# Mutating a nanobody against an Aeromicrobium choanae protein

The target, a DUF6881 domain-containing protein from Aeromicrobium choanae: MRHLQVRWSHGSTDHQVMLYSEIDNDGYEIRKVDEYANGRLDLAGEGIETGSTGLGTERIPPMEEINVDPQSRAAPLDPVEFEQIWDRAKAWFDLP

The starting nanobody, numbered sequentially rather than by an antibody scheme: EVQLVESGGGLVQAGGSLRLSCVASGITIGNRRMAWYRQPPGNERDWVATISGDSTYYADSVKGRFTVSRDNAKNTLYLQMNSLEPEDTATYYCWDGRNWIWGQGTLVTVSS

This is the structural model for those sequences.
Amino acid sequence: MRHLQVRWSHGSTDHQVMLYSEIDNDGYEIRKVDEYANGRLDLAGEGIETGSTGLGTERIPPMEEINVDPQSRAAPLDPVEFEQIWDRAKAWFDLP
Amino acid sequence: EVQLVESGGGLVQAGGSLRLSCVASGITIGNRRMAWYRQPPGNERDWVATISGDSTYYADSVKGRFTVSRDNAKNTLYLQMNSLEPEDTATYYCWDGRNWIWGQGTLVTVSS
């Protein structure tokens, strides 16, 4: 298991999205949270999808490939931090 | 295998219009976050427009001239480009935000 955070920027903080991913040992995304500039959250995983957020279906590329785009900045994410973000997203939707 | 295939690029005079298409396979476009980027010759790839759910967003340089849309029956993303300027000359790329996958690009050249 590994966790990834990606800042996806478009030259403006008004459109910034933070993406938080849990990736299995085969390189597939199994949980995701999107955090929008206004603080709104969406999630996917564990049989749940909210808004326009959904899991990738291809192996997630290495951070080096993600970071080729100057609008994207990928970094490792602590598993405990991911779990806190996941719980926050579930609370946003009043999920158990 | 997810693939994105852009088409509709070409040579056009300033003030003209083009419509770009991006046909997806291996995914259903649905309501997912997708975007158009462009890479002017000798420059970095720039963000152009995003569609996510029912929302659309545009770079300041293209607002009012470009419109992103999708047709889910055809599994296709579109970029309508009007009032084209020489500065719009670039290779245009379709992007899938869930898989971090790019198309191969389609070249748009706007002449004076």

All structures and binding outcomes here are computed predictions, not measurements.

## Step 1

Do arginine 32 to tyrosine and glycine 97 to arginine help predicted binding, hurt it or neither?

They help. In CDR1, Arg32 only grazes the target, whereas Tyr32 hydrogen-bonds to the target's Glu49 and lies against Thr53 and Gly54. In CDR3, Arg97 reaches the target's Trp8 and Leu19 and forms a salt bridge with Asp34, despite the like charge of Lys32 nearby. Either mutation could explain the gain, and both enter the running best.

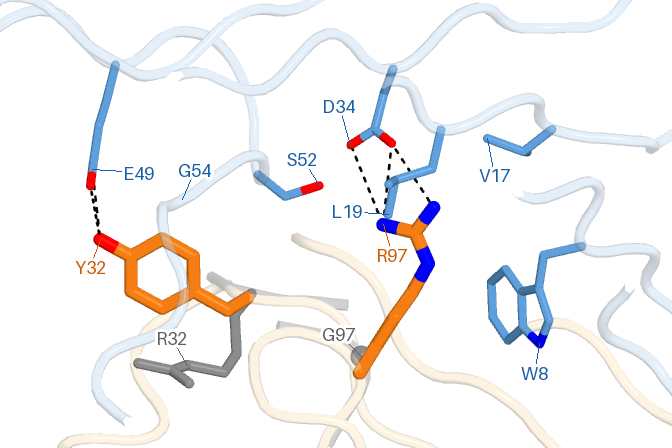
Arginine 32 to tyrosine and glycine 97 to arginine, with old side chains gray, new ones orange and target residues, including Trp8, Asp34 and Glu49, blue. Each close-up shows one of several predicted models, with close polar atoms joined by dashes; the text goes by what most predictions agree on, which may be fewer bonds.

## Step 2

With asparagine 31 to lysine and tyrosine 32 to arginine, is predicted binding better, worse or the same as for the running best?

Far worse. Lys31 lacks asparagine's hydrogen bond to the target's Gly51 backbone, and Arg32 finds no steady partner. This CDR1 stretch appears to lose its hold. Here and throughout, mutations that bring no improvement are discarded.

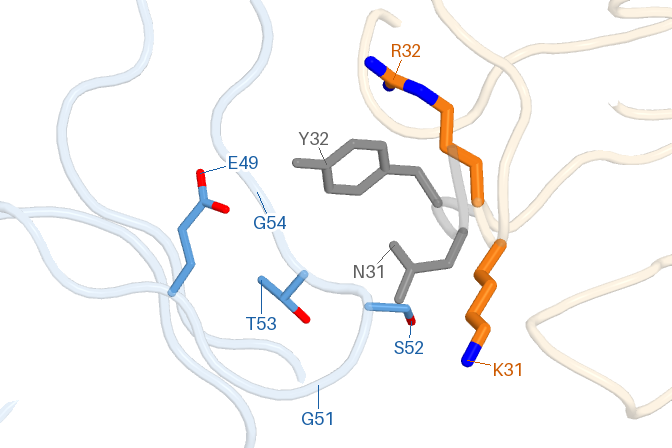
Asparagine 31 to lysine and tyrosine 32 to arginine, near the target's Glu49 and Gly51.

## Step 3

Is predicted binding impaired by asparagine 31 to tyrosine and arginine 97 to tyrosine?

Yes, severely. Tyr31 trades the bond to the target's Gly51 for a backbone hydrogen bond to its Ser52. Tyr97 gives up the target's Trp8, Leu19 and Asp34, and a neutral ring cannot replace a salt bridge.

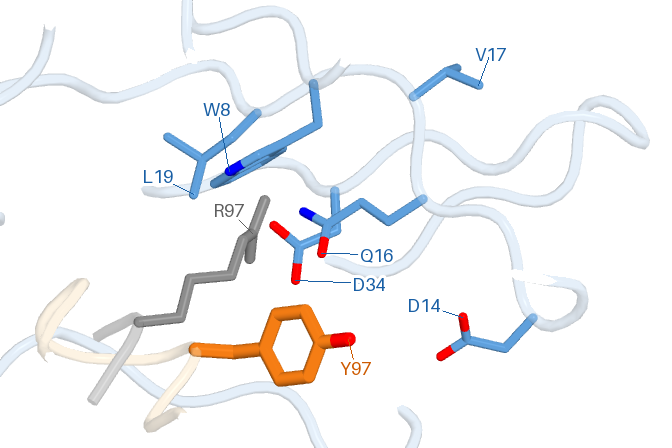
Arginine 97 to tyrosine, near the target's Trp8, Leu19 and Asp34.

## Step 4

Are isoleucine 27 to valine and serine 52 to arginine a predicted gain, a loss or neutral?

A loss. Position 27, in CDR1, remains peripheral. In CDR2, Arg52 exchanges a hydrogen bond to the target's Ser52 for a salt bridge to Asp14 and packing against Tyr36. Meanwhile the binder's Arg33 and Tyr37 lose contacts with the target's Trp8, so the new salt bridge may come at the expense of the surrounding fit.

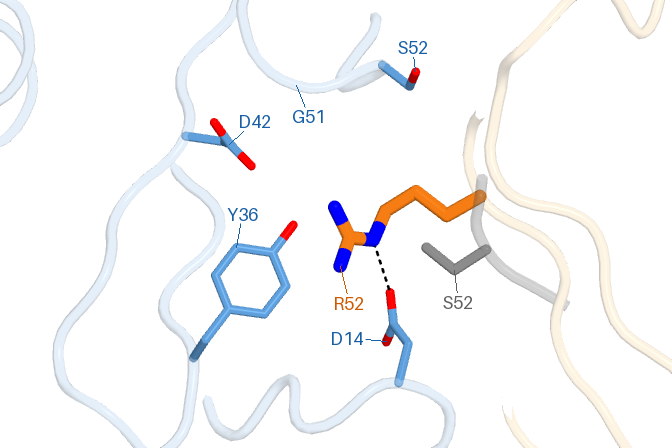
Serine 52 to arginine, near the target's Asp14, Tyr36 and Ser52.

## Step 5

How do tyrosine 32 to arginine and tyrosine 57 to histidine rate for predicted binding?

They hurt badly. Arg32 abandons the target's Glu49, Thr53 and Gly54, and neighboring Arg33 loses its bonds to the target's Asp34 and Tyr36. CDR2 position 57 has little contact with either side chain, making the missing Tyr32 the likelier cause.

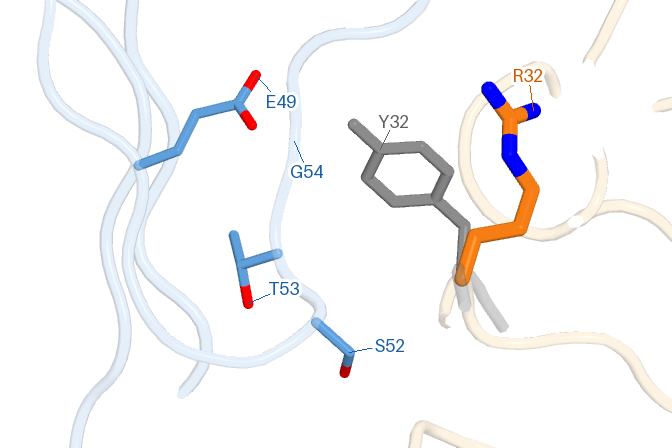
Tyrosine 32 to arginine, near the target's Glu49, Thr53 and Gly54.

## Step 6

Is a variant with asparagine 31 to tyrosine and arginine 97 to phenylalanine predicted to bind better, worse or the same?

Much worse. Tyr31 hydrogen-bonds to the target's Glu49 instead of Gly51. Phe97 still touches the target's Trp8 but loses Leu19 and Asp34. Arginine's reach and charge probably matter, although both aromatic replacements come with Tyr31, which may share the blame.

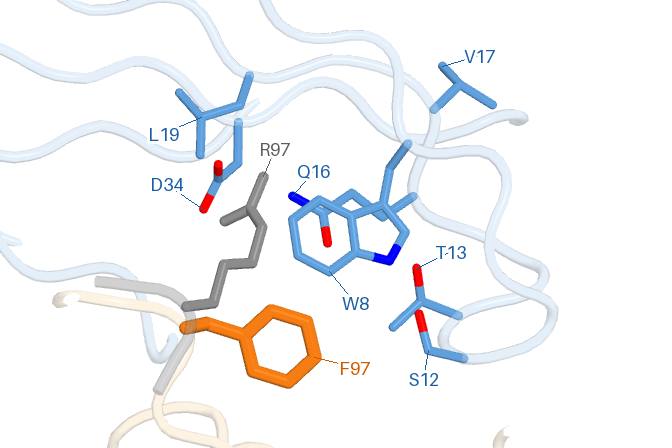
Arginine 97 to phenylalanine, near the target's Trp8, Leu19 and Asp34.

## Step 7

Do tyrosine 57 to threonine and asparagine 99 to threonine impair predicted binding?

Yes, greatly, and the variant cannot be placed reliably on the target. In the running best, Tyr57 has no steady contact, while Asn99 in CDR3 hydrogen-bonds to the target's Thr57 and to the backbone of Thr57 and Glu58. Threonine, shorter and branched, probably cannot reproduce an amide's bonds.

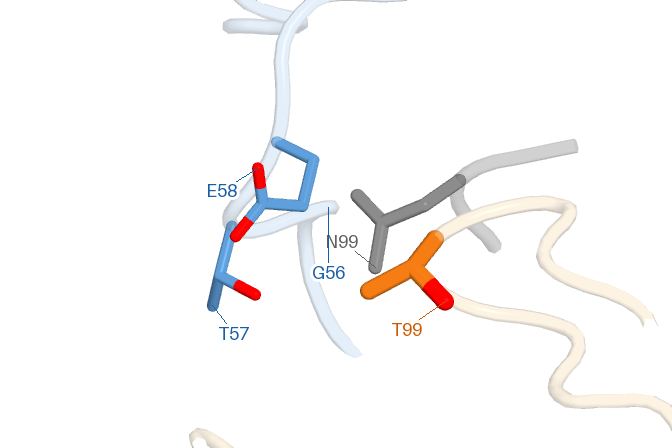
Asparagine 99 to threonine, by the target's Gly56, Thr57 and Glu58.

## Step 8

Would you label serine 52 to asparagine with asparagine 99 to threonine a predicted gain, a loss or neutral?

A large loss, again with an uncertain pose. The mutations replace the binder's hydrogen-bonding partners for the target's Ser52, Thr57 and Glu58. Thr99 is common to this step and the previous one, which casts suspicion on it.

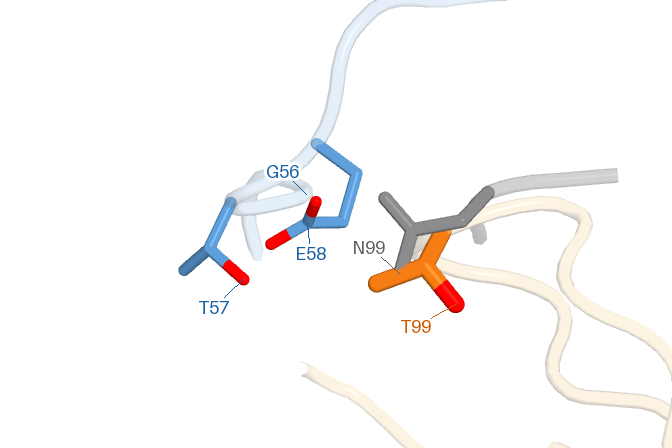
Asparagine 99 to threonine, with the target's Gly56, Thr57 and Glu58.

## Step 9

Do isoleucine 27 to valine and glycine 53 to lysine help or hurt predicted binding, or are they neutral?

They are roughly neutral. Val27, like isoleucine, only brushes the target's Thr57. In CDR2, Lys53 adds packing against the target's Gly51 and a backbone hydrogen bond to its Ser52, without evident benefit. Neither is kept. Since Val27 is tolerated here, Arg52 looks the likelier cause of the loss in step 4.

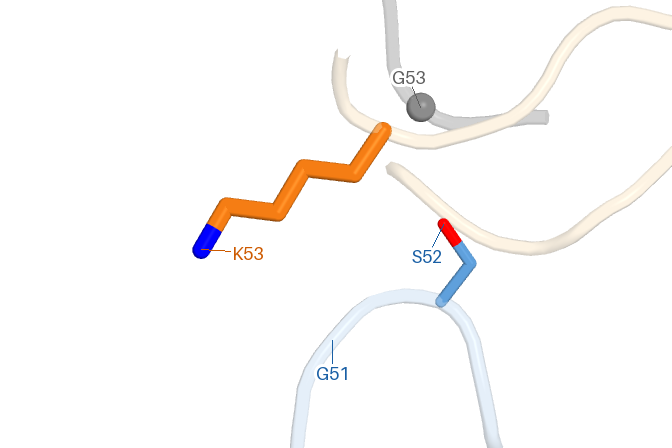
Glycine 53 to lysine, beside the target's Gly51 and Ser52.

## Step 10

With tyrosine 32 to valine and isoleucine 101 to phenylalanine, is predicted binding better, worse or the same?

Far worse, and no dependable pose emerges. Valine has neither tyrosine's hydroxyl for the target's Glu49 nor its broad ring for Thr53 and Gly54. Ile101, in CDR3, only skims the target's Glu58 beforehand, but a bulkier residue there could also interfere.

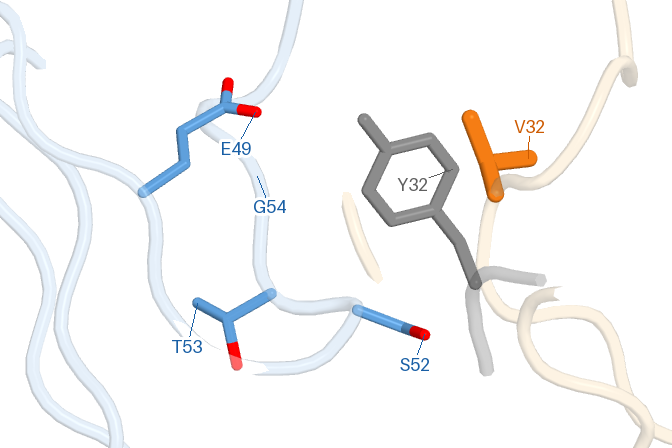
Tyrosine 32 to valine, near the target's Glu49, Thr53 and Gly54.

## Step 11

Is predicted binding impaired by isoleucine 27 to tyrosine and tyrosine 32 to arginine?

Yes, sharply. Tyr27 stays at the margin, near the target's Glu58. Arg32 merely grazes the target's Leu55 and Thr57, and the binder's Arg33 loses its salt bridge. Despite its complementary charge, arginine again fails to take over tyrosine's bond to the target's Glu49.

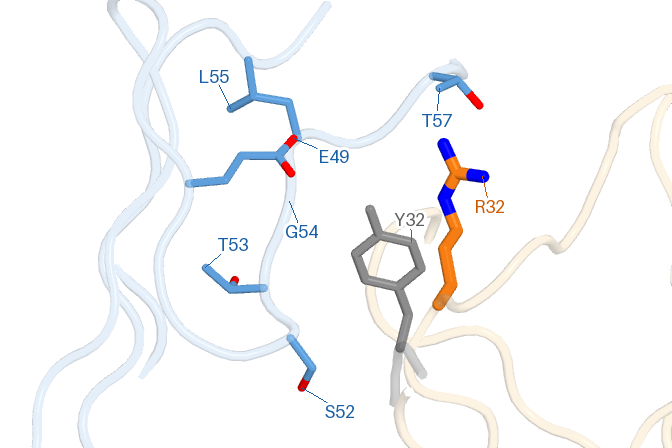
Tyrosine 32 to arginine, with the target's Glu49, Leu55 and Thr57.

## Step 12

Do tryptophan 95 to arginine and asparagine 99 to histidine count as a predicted gain, a loss or neutral?

A heavy loss, with no trustworthy pose. In the running best, CDR3's Trp95 rests against the target's Trp8. Arginine puts a charge into that aromatic pairing, while histidine's ring may not fit where Asn99 bonds to the target's loop.

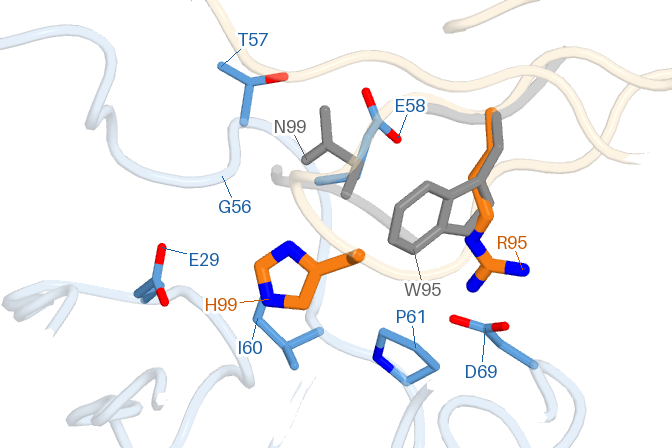
Tryptophan 95 to arginine and asparagine 99 to histidine, laid onto the earlier design's pose near the target's Thr57, Glu58 and Asp69.

## Step 13

How do arginine 33 to tyrosine and asparagine 99 to tyrosine rate for predicted binding?

They hurt greatly, and the placement is again uncertain. CDR1 loses the arginine that touches the target's Trp8, Asp34 and Tyr36. At position 99, a large ring probably cannot follow the target's backbone as closely as a small amide does.

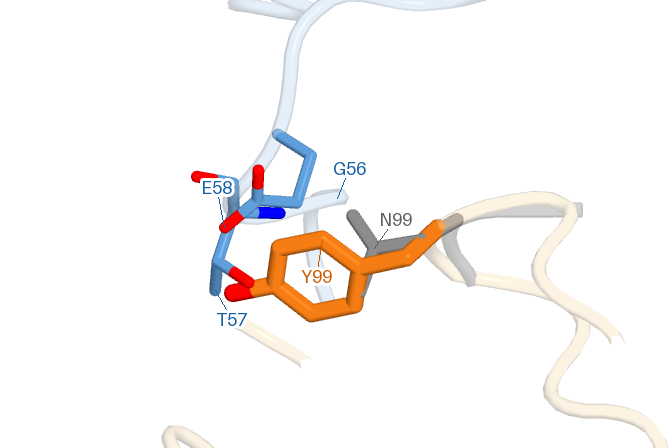
Asparagine 99 to tyrosine, laid onto the earlier design's pose by the target's Gly56, Thr57 and Glu58.

## Step 14

Is a variant with tyrosine 57 to leucine and tryptophan 95 to isoleucine predicted to bind better, worse or the same?

Much worse. Position 57 has no steady contact before or after. Ile95 fails to keep tryptophan's contact with the target's Trp8, and the binder's Arg97 slips off the target's Leu19. Hydrophobicity alone seems insufficient at position 95, where a broad ring may be needed.

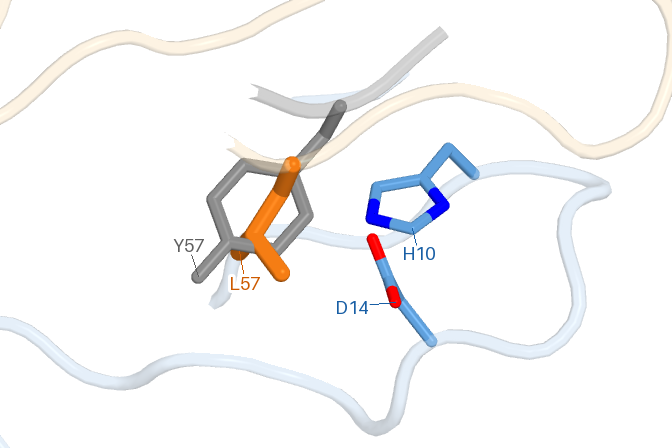
Tyrosine 57 to leucine, near the target's His10 and Asp14.

## Step 15

Do asparagine 31 to lysine and arginine 33 to alanine impair predicted binding?

Not at all; they enhance it, and both join the running best. Lys31 keeps the hydrogen bond to the target's Gly51 backbone, packs against Gly51 and Ser52, and adds a salt bridge to Glu49. Ala33 surrenders the target's Trp8, Asp34 and Tyr36, perhaps affordably because the binder's Arg97 also serves Trp8 and Asp34.

Lys31 makes almost no contact in step 2, alongside Arg32 and Arg33. It may need Tyr32 to position it, or fewer positive neighbors.

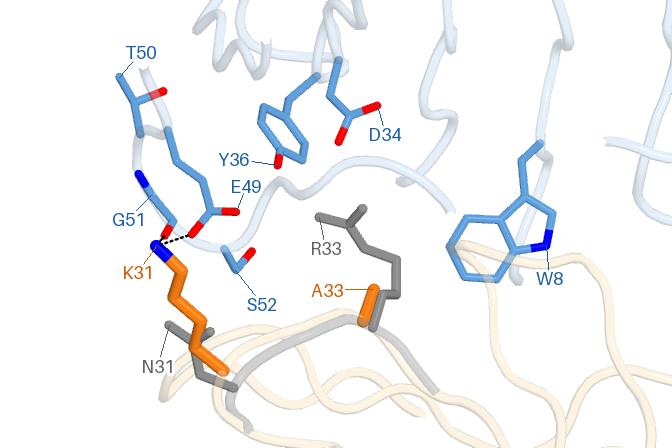
Asparagine 31 to lysine and arginine 33 to alanine, near the target's Asp34, Glu49 and Gly51.

## Step 16

Are tyrosine 32 to glutamate and asparagine 99 to lysine a predicted gain, a loss or neutral?

A large loss, without a reliable pose. Glu32 could repel the target's Glu49. Lys99 might seem suited to the target's Glu58, but Asn99 bonds to that residue's backbone, in a geometry that a long, flexible lysine is unlikely to match.

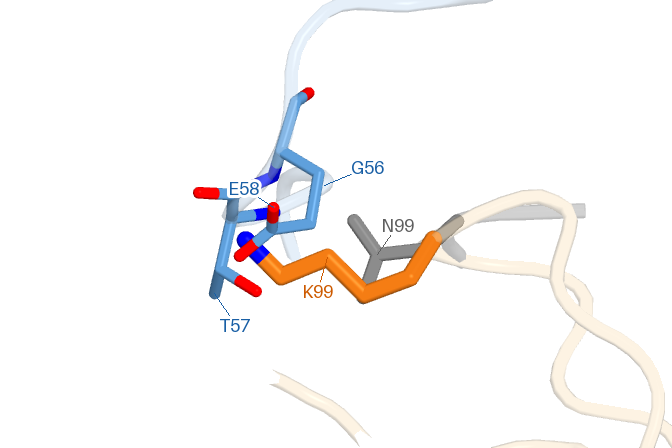
Asparagine 99 to lysine, laid onto the earlier design's pose by the target's Thr57 and Glu58.

## Step 17

Do tyrosine 32 to arginine and tryptophan 100 to phenylalanine help predicted binding, hurt it or neither?

They hurt badly. Arg32 lets go of the target's Glu49, and Lys31 loses its own bonds to Glu49 and Gly51, supporting the idea that Tyr32 positions it. In CDR3, Phe100 keeps tryptophan's contacts with the target's Pro61 and helical Ile66 but exchanges Val6 and Leu19 for Ile60. Arg32 could account for the loss, leaving phenylalanine's effect unresolved.

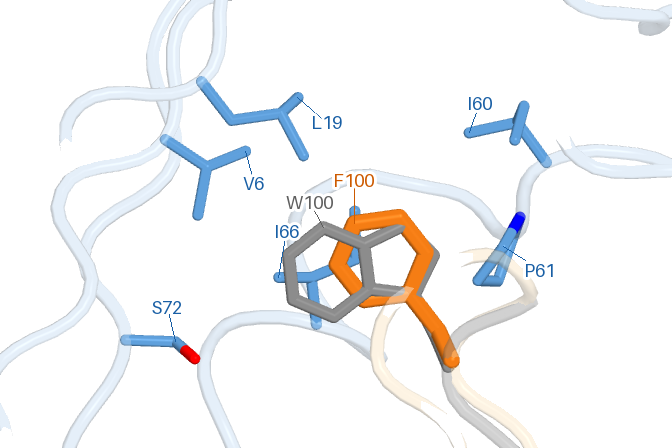
Tryptophan 100 to phenylalanine, among the target's Val6, Leu19, Ile60, Pro61 and Ile66.

## Step 18

With threonine 50 to isoleucine and tryptophan 100 to tyrosine, is predicted binding better, worse or the same?

Better, and both are kept. In CDR2, Thr50 touches only the target's Trp8, while the larger, nonpolar Ile50 also packs against the rings of His10 and His15. Tyr100 leaves the target's Val6 and Leu19 and sits against Ile60, Pro61 and Ile66, as Phe100 does. A smaller ring thus appears compatible with this hydrophobic patch, though the gain cannot be assigned to either mutation alone.

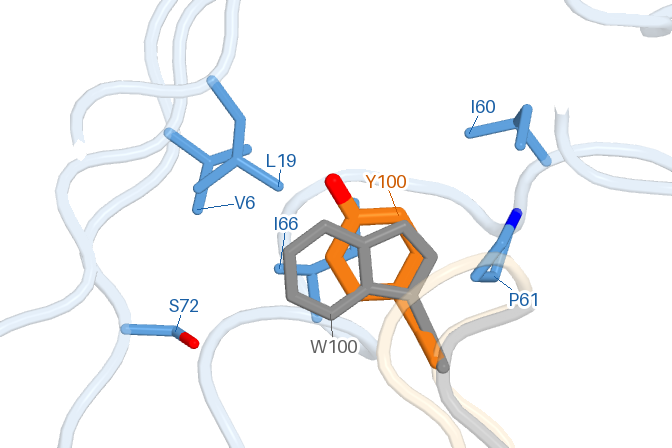
Tryptophan 100 to tyrosine, among the target's Val6, Leu19, Ile60, Pro61 and Ile66.

## What this target wants from a binder

The best design overall combines steps 1, 15 and 18, and is predicted to bind far better than the starting nanobody, with a confidently modelled interface.

Its sequence: EVQLVESGGGLVQAGGSLRLSCVASGITIGKYAMAWYRQPPGNERDWVAIISGDSTYYADSVKGRFTVSRDNAKNTLYLQMNSLEPEDTATYYCWDRRNYIWGQGTLVTVSS

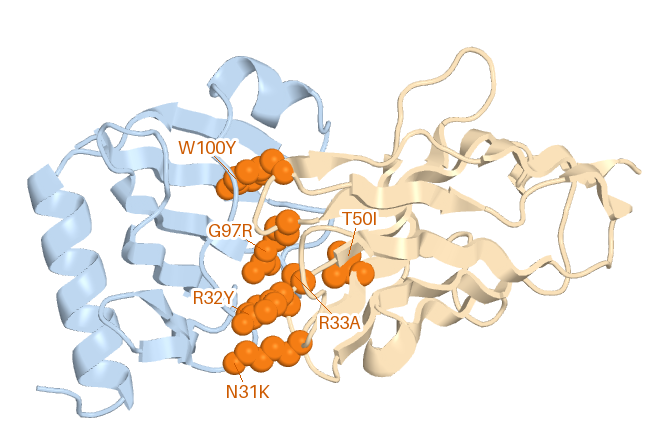
The final complex, with the target pale blue, the binder pale orange and side chains that differ from the start as orange spheres.

Around the target's strand residue Trp8, the predictions favor a large aromatic at binder position 95, a hydrophobic side chain such as Ile50, and Arg97, which combines packing with a salt bridge to the target's Asp34. With Arg97 present, position 33 can be small. The framework's Tyr37 and Trp47 extend the interface to the target's His10, Asp69 and Gln71.

At the target's Glu49 and the loop after it, they favor Tyr32 with Lys31 beside it. Further along, they favor Asn99, a compact amide for the target's Thr57 and Glu58 backbone, and an aromatic at position 100 against the target's Pro61 and Ile66.

They argue against replacing Tyr32, Trp95, Arg97 or Asn99: every variant that does so fares far worse, although each carries a second mutation. Arginine at position 52 also looks unfavorable, and added contacts at position 53 bring no clear predicted benefit.